# Reading a helical minibinder's interface, swap by swap

The target is the [ribosomal protein bS18]-alanine N-acetyltransferase from Bacillota bacterium.

Target sequence: MMEFEIRPLKKKDIEKVANLEAACFVKPWPLNQIAYEFKGNPCAKVFVAVDKEESILGYLDFMITFDSATIDRICVMEKYRNRGIASKLLDKMVEVCKSQKDKVEFITLEVRLSNQKAISLYEKNGWQRVVIKPKYYDDGEDAIYMIRSLI

Starting minibinder sequence: MKEEKRKEIKKEIKELKKEFGEVVERSKGAFKKISSENISKEEKEKEWNEFLELLKLERELYIEIEKLGEELEEEQ

Predicted structure:
Amino acid sequence: MMEFEIRPLKKKDIEKVANLEAACFVKPWPLNQIAYEFKGNPCAKVFVAVDKEESILGYLDFMITFDSATIDRICVMEKYRNRGIASKLLDKMVEVCKSQKDKVEFITLEVRLSNQKAISLYEKNGWQRVVIKPKYYDDGEDAIYMIRSLI
Amino acid sequence: MKEEKRKEIKKEIKELKKEFGEVVERSKGAFKKISSENISKEEKEKEWNEFLELLKLERELYIEIEKLGEELEEEQ
């Protein structure tokens, strides 16, 4: 049984997250974008799923801006998928949103229309599909906009 | 020099906050229409798209205000 914890990103994790990005995405975020989310974006919250050896199994980057939040990035290393890591990352985000001094009313995201696994994950965690954004991605794929109410 | 920069940052924050408030009012208006019981499917899609565009702008303004606020605190 795999044990992991979810904690805030630390400076020492930045390079490891960049490596995880390269493993997860065709167009990964470069290291300086991750560094920007760590220190340069005041609204960003970044959490990692780590094992006992401090290996990064997955991460979630979201922003809280006024009365809402948005998911900017989520990935779990392929060999560790389907073990509840992504759901636990989403649970942590909801916990953080509910702990804010000012009420966070909803969480939004955009996801590729073809990404049925991610859409299913979000629906199981309380997100609803609200509208399709035509040709949202650089390759011309549509996005579906999803929202989860926290009130 | 330092004091002049602080005055410029404070002025920019004030202008951004004014625009932010106007965008928030517009986005809340769109969301209210989305929530109405008599809205057609076509009008609901229109209002969702309006809301999404306003929310994107709202978030961009909020982030910039926060970045300038942090810069102002660093100048102390």

Every structure and every verdict on binding here comes from computation, not from an experiment.

## The middle of helix 2, near the target's Tyr145

Q: Position 52 and position 56 both sit midway along the binder's helix 2. What happens with L52F + K56H, which brings in two aromatic rings?

A: This mutant is a better predicted binder than the starting design, so both swaps are carried forward. Leu52 rests only against the target's Tyr145, while Phe52 also reaches Thr108 and Val130. Lys56 has no lasting partner; His56 grazes the target's Glu110, Tyr136 and Tyr145. The broader aromatic surface at 52 may help, though the two swaps are not separated.

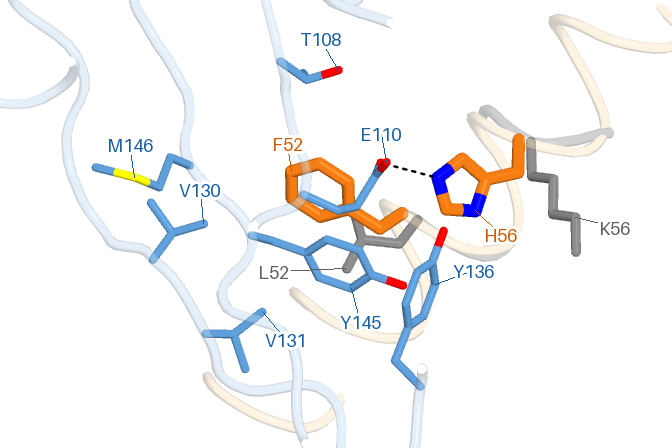
L52F + K56H beside the target's Thr108, Glu110, Val130 and Tyr145, with the old side chains gray, the new ones orange and the target's residues blue. Throughout, dashed lines are the polar contacts of just the one model drawn; the text follows the consensus of the predictions, so the two can differ.

Q: Phe20 is on helix 1 and Phe52 on helix 2. Can flexible methionines replace both rings, as F20M + F52M?

A: The mutant scores far below the best design so far in the predictions, and both phenylalanines stay. Phe20 lies against the target's Phe66, which Met20 only brushes. Met52 keeps Thr108 and Tyr145 but loses Val130, and the binder's Lys67 lets go of Tyr36. Losing two aromatic rings is a likely reason, but the share of each swap is unknown.

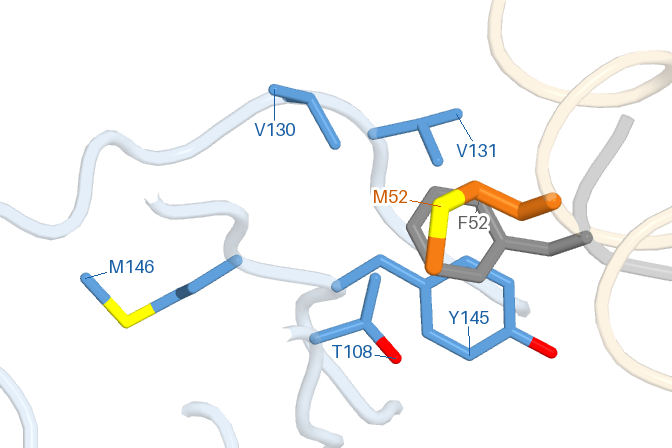
F52M near the target's Thr108, Val130 and Tyr145.

## From Phe66 across to Lys133

Q: Now a gentler change at position 20, joined by one early in helix 2: F20Y + N49S. Does a ring with a hydroxyl serve as well?

A: The predicted effect is close to nil, so the best design so far is unchanged. Tyr20 has a looser hold on the target's Phe66 than Phe20, and Ser49 a looser hold on Val131 than Asn49. The binder's Val24 also loses Phe66, and its Lys67 loses Tyr36. The contacts do not explain why so much loosening leaves the prediction level.

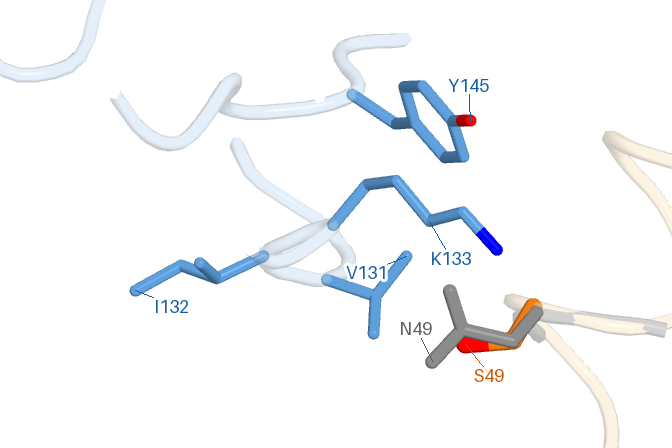
N49S near the target's Val131 and Lys133.

Q: If a ring suits position 52, would a larger one suit it too? The mutant is F52W + E53I, which also removes a negative charge.

A: It is a poorer predicted binder than the best design so far, and neither swap is kept. Trp52 gains a hydrogen bond to the target's Glu110 and touches Lys133 and Tyr136, yet it gives up Thr108 and Val130. Ile53 cannot form the salt bridge that Glu53 makes with Lys133. New contacts appear elsewhere, from the binder's Lys28 to Glu105 and Asn49 to Lys133. Perhaps the bulkier tryptophan fits less well beside Val130, but the pairing leaves this open.

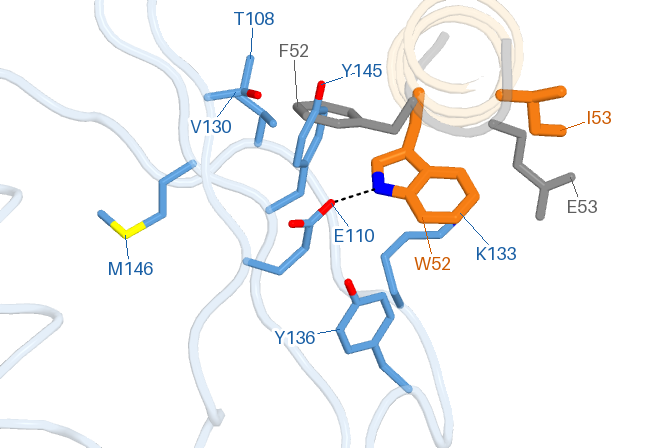
F52W + E53I near the target's Thr108, Glu110, Val130 and Lys133.

Q: Arg59 lies further along helix 2. What if it loses its charge while position 49 turns greasy, as N49L + R59Q?

A: The mutant scores about level with the best design so far, which stays in place. Arg59 bonds to the target's Ser68 and Thr108 and to the backbone of Ala69; Gln59 has none of these hydrogen bonds, though it rests on Met63, Thr65 and Thr70. Meanwhile Leu49 adds Lys133 and Tyr145 to Asn49's contact with Val131. The gain at 49 may offset the loss at 59.

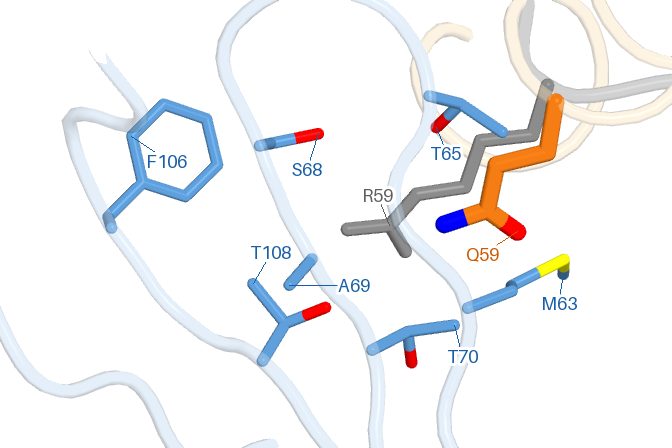
R59Q near the target's Thr65, Ser68, Ala69 and Thr108.

## Helix 2 from Val130 to Cys43

Q: Tyr62 is in the second half of helix 2. What does a negative charge do there, in E53Q + Y62E?

A: It is predicted to diminish binding greatly, and the swaps are dropped. Tyr62 covers the target's Cys43, Thr65 and Phe66, but Glu62 keeps only Thr65. Gln53 loses the salt bridge to Lys133, and Arg59 loses its bonds to Ser68 and the Ala69 backbone. A charged side chain is probably a poor substitute for a ring beside Phe66, though E53Q may contribute.

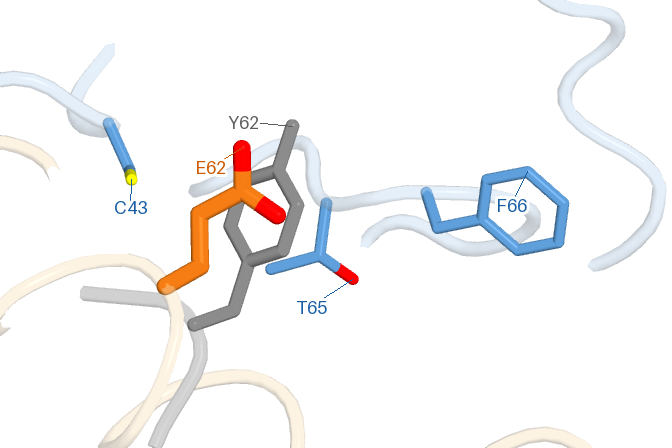
Y62E near the target's Cys43, Thr65 and Phe66.

Q: F52L returns position 52 to its starting residue, and K67N shortens a side chain near the end of helix 2. How does F52L + K67N fare?

A: The predicted effect is strongly negative, so Phe52 and Lys67 remain. Leu52 holds only the target's Tyr145, without Thr108 or Val130. Lys67 bonds to Tyr36 and rests on Pro42, whereas Asn67 reaches only Pro42. Asparagine's shorter side chain may explain the lost reach, but either swap could drive the fall.

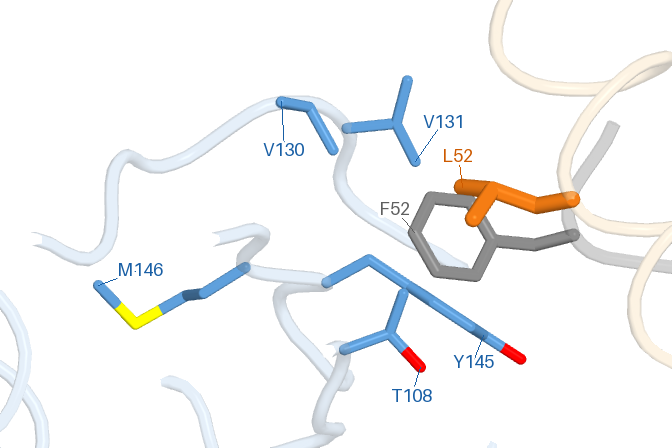
F52L near the target's Thr108, Val130 and Tyr145.

Q: Trp48 and Asn49 are neighbors early in helix 2. Can both become smaller hydrophobic residues, as W48M + N49V?

A: This mutant scores below the best design so far by prediction, and neither swap is taken up. Trp48 spans the target's Val130, Val131 and Ile147; Met48 misses Ile147. Val49 keeps the same contact with Val131 that Asn49 has. The loss of tryptophan's wide aromatic surface is one plausible cause.

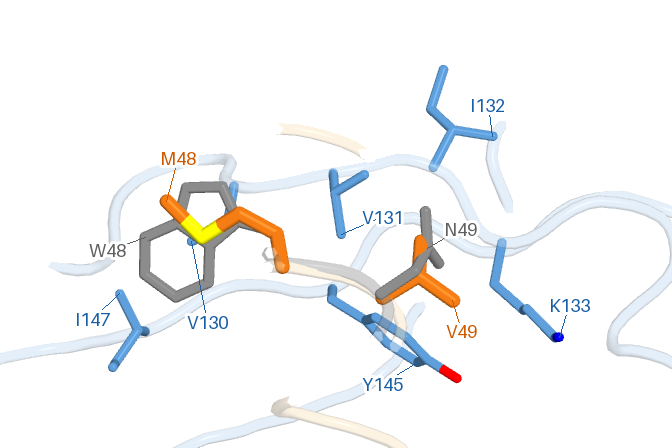
W48M + N49V near the target's Val130, Val131 and Ile147.

## Arg59 over the target's strands

Q: Methionine is long like arginine but has no charge. Does length alone suffice in R59M + E66D?

A: The mutant is a far poorer predicted binder, and the best design so far stands. Met59 touches the target's Met63, Thr65 and Thr70 but makes none of Arg59's hydrogen bonds. Asp66 keeps Pro42 and loses Cys43, while Lys67 loses both its bond to Tyr36 and its contact with Pro42. Methionine's inability to replace those bonds may matter, though E66D clouds the picture.

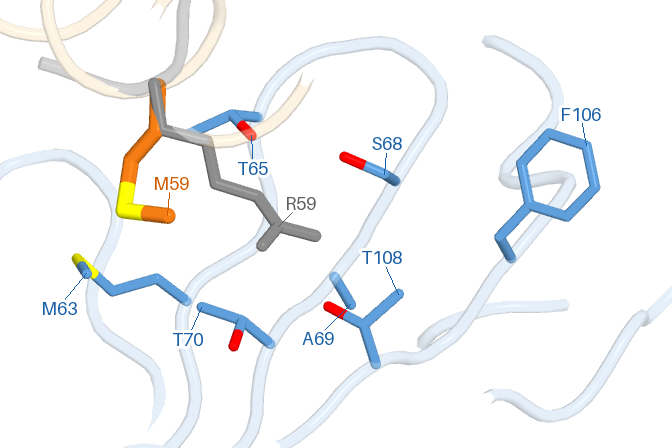
R59M near the target's Thr65, Ser68, Ala69 and Thr108.

Q: And if the side chain at 59 is cut almost to nothing, with a small trim near the helix's end: R59A + E70D?

A: It is predicted to diminish binding, so both original residues stay. Ala59 retains only the target's Thr65, losing Thr70 and every hydrogen bond. Asp70 merely skims Pro42, where Glu70 rests firmly. Alanine is probably too small and too nonpolar to stand in for arginine.

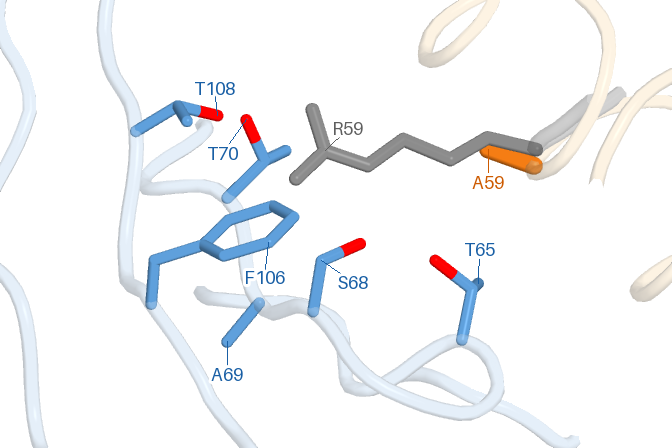
R59A near the target's Thr65, Ser68, Ala69 and Thr108.

## Helix 1 near Asp67, helix 2 near Val131

Q: Ser27 is on helix 1, with no lasting target contact. What does a long positive side chain do there, alongside leucine at 49, in S27R + N49L?

A: This mutant scores above the best design so far in the predictions, and both swaps are carried forward. Arg27 forms a salt bridge with the target's Asp67 and lies against Phe106. Leu49 keeps Val131 and adds Lys133, and the binder's Phe51 gains Ile147. Opposite charges at 27 and Asp67 offer a sensible reason, but N49L may share the credit.

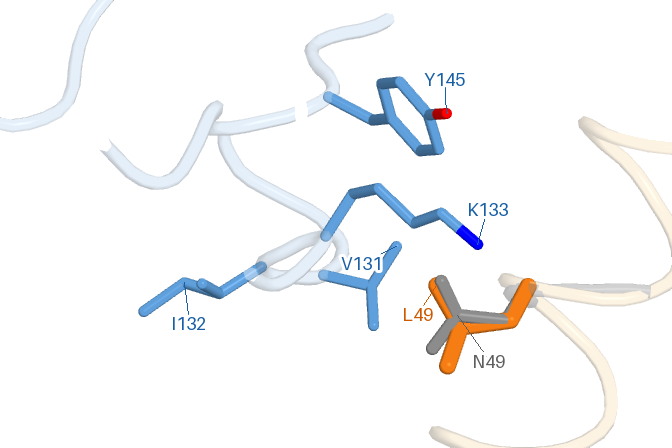
N49L near the target's Val131, Lys133 and Tyr145.

Q: With Leu49 now in place, what if two positive charges go in near the target's Lys133, as L49K + E53R?

A: The predicted effect is neutral, and Leu49 and Glu53 stay. Lys49 still rests on Val131 but leaves Lys133. Arg53 has no lasting contact, where Glu53 in this design only grazes Lys133. The binder's Glu45 also loses Val131. These losses do not show why the prediction holds steady.

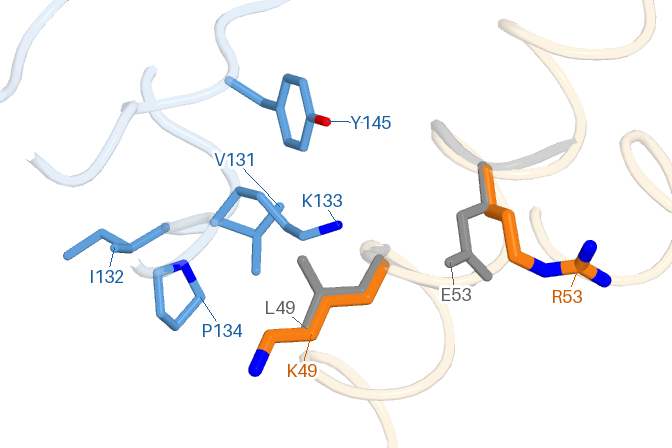
L49K + E53R near the target's Val131 and Lys133.

Q: F52M returns, this time with a proline in the second half of helix 2. What becomes of F52M + Y62P?

A: It is a poorer predicted binder than the best design so far, and both aromatic residues stay. Met52 again misses the target's Val130. Pro62 keeps Cys43 but not Thr65 or Phe66, and Arg59 trades its bonds to Ser68 and the Ala69 backbone for a salt bridge with Glu110. Proline tends to disrupt helices, which may add to the harm.

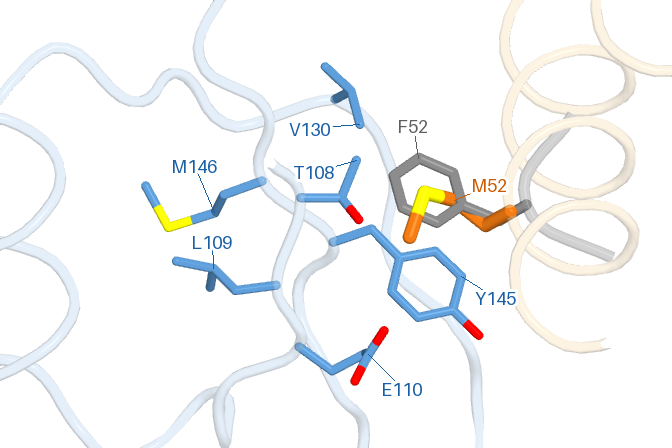
F52M near the target's Thr108, Glu110, Val130 and Tyr145.

Q: Can a shorter acid at 53 and a neutral residue at 70 do better, as E53D + E70N?

A: The mutant comes out about even with the best design so far, and is not adopted. Asp53 forms a salt bridge with the target's Lys133, which Glu53 only grazes. Asn70 skims Pro42 much as Glu70 does, while Phe51 loses Ile147. The new charge pair may be balanced by that loss.

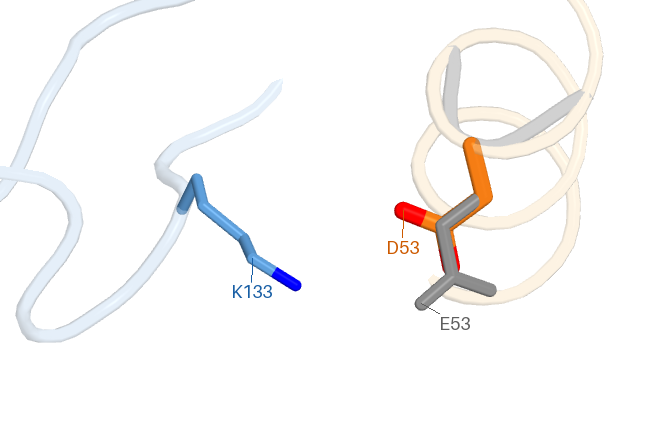
E53D near the target's Lys133.

Q: K28H + L49M alters one residue on helix 1 and gives position 49 a more flexible hydrophobic side chain. Does either matter?

A: No clear change is predicted, so Lys28 and Leu49 remain. His28 grazes the target's Asp67 just as Lys28 does. Met49 holds Lys133 but loses Val131, as does the binder's Glu45. Methionine is still hydrophobic, which may be why it is tolerated.

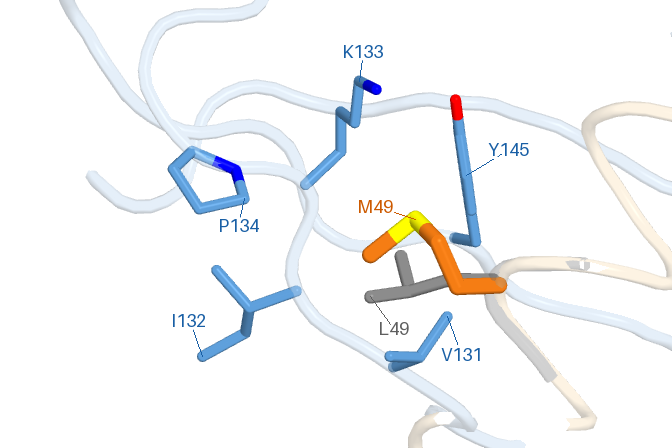
L49M near the target's Val131 and Lys133.

## The strip from Phe106 to Cys43

Q: Two glutamines go in, one on each helix: R27Q + L55Q. Can extra hydrogen bonds pay for a lost charge and a lost greasy side chain?

A: The mutant scores far below the best design so far in the predictions, and Arg27 and Leu55 stay. Gln55 does gain hydrogen bonds to the target's Ser68, Thr70 and Thr108. But Gln27 loses the salt bridge to Asp67, Val24 loses Phe66, and Arg59 loses Ser68 and the Ala69 backbone. Glutamine carries no charge to pair with Asp67, a likely part of the cost.

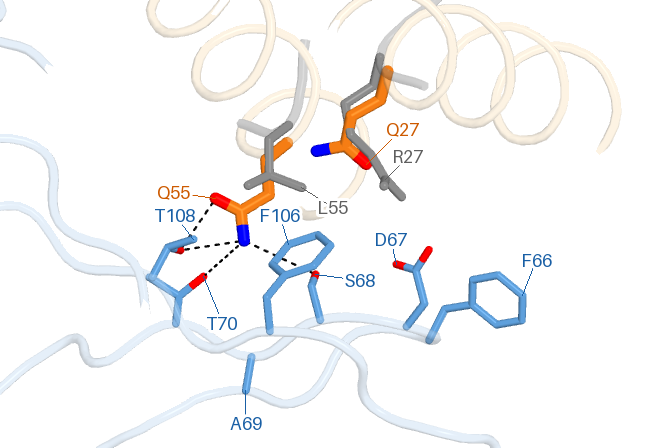
R27Q + L55Q near the target's Asp67, Ser68, Phe106 and Thr108.

Q: Last on helix 2 come a charge reversal near its start and a change of hydrophobic shape further on: E45R + I63M. What do they do?

A: The predicted effect is negligible, and neither swap is adopted. Arg45 has a weaker hold on the target's Val131 than Glu45. Met63 keeps both Cys43 and Met63 of the target, while Lys67 loses Tyr36. One hydrophobic residue replacing another may explain the calm at 63.

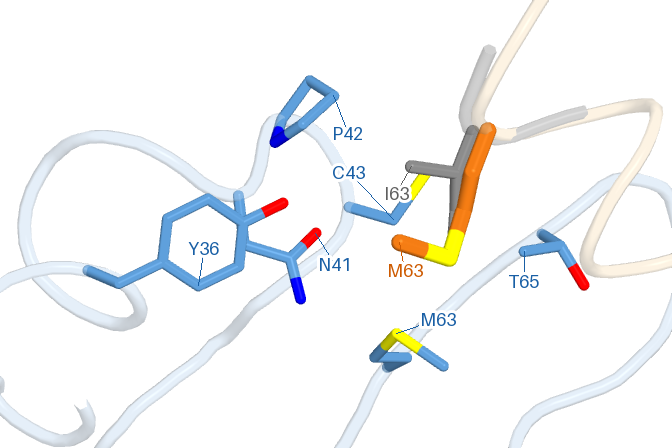
I63M near the target's Cys43, Met63 and Thr65.

The overall best is therefore the starting design plus L52F + K56H + S27R + N49L, predicted to bind far better than the start.

Final sequence: MKEEKRKEIKKEIKELKKEFGEVVERRKGAFKKISSENISKEEKEKEWLEFFELLHLERELYIEIEKLGEELEEEQ

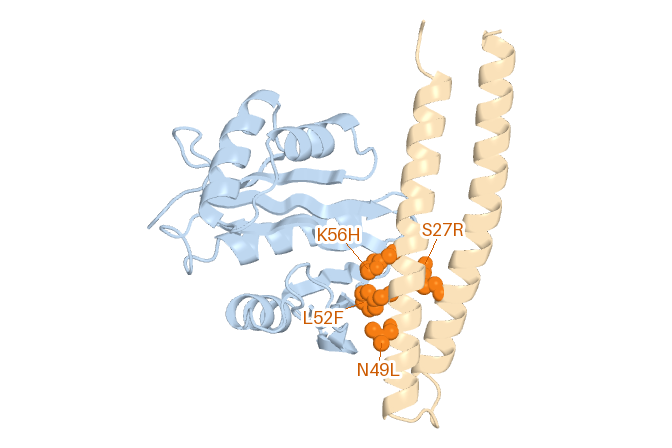
The whole final complex, with the target pale blue, the binder pale orange and the side chains that differ from the start shown as orange spheres.

## What this target wants from a binder

The predictions favor aromatic side chains along helix 2. Phe52 sits against the target's Thr108, Val130 and Tyr145; leucine, methionine and tryptophan there all come in mutants that score lower. Trp48 and Tyr62 also look worth keeping, the latter away from glutamate and proline. Every one of these tests is paired with another swap, so the evidence is suggestive.

At 59, an arginine that bonds to Ser68, Thr108 and the Ala69 backbone is the safest choice. Methionine and alanine accompany losses; glutamine holds level only alongside N49L. At 27, a positive charge facing Asp67 is favored, and Leu55 is best left hydrophobic, though their removal is tested only together.

Other places are more forgiving. Position 49 suits leucine but accepts several residues, position 20 seems to prefer a ring, and position 63 tolerates methionine. At 53, a salt bridge to Lys133 brings no clear predicted gain. Avoid trading broad hydrophobic cover for new hydrogen bonds alone: both F52W and L55Q gain such bonds in mutants predicted to bind less well.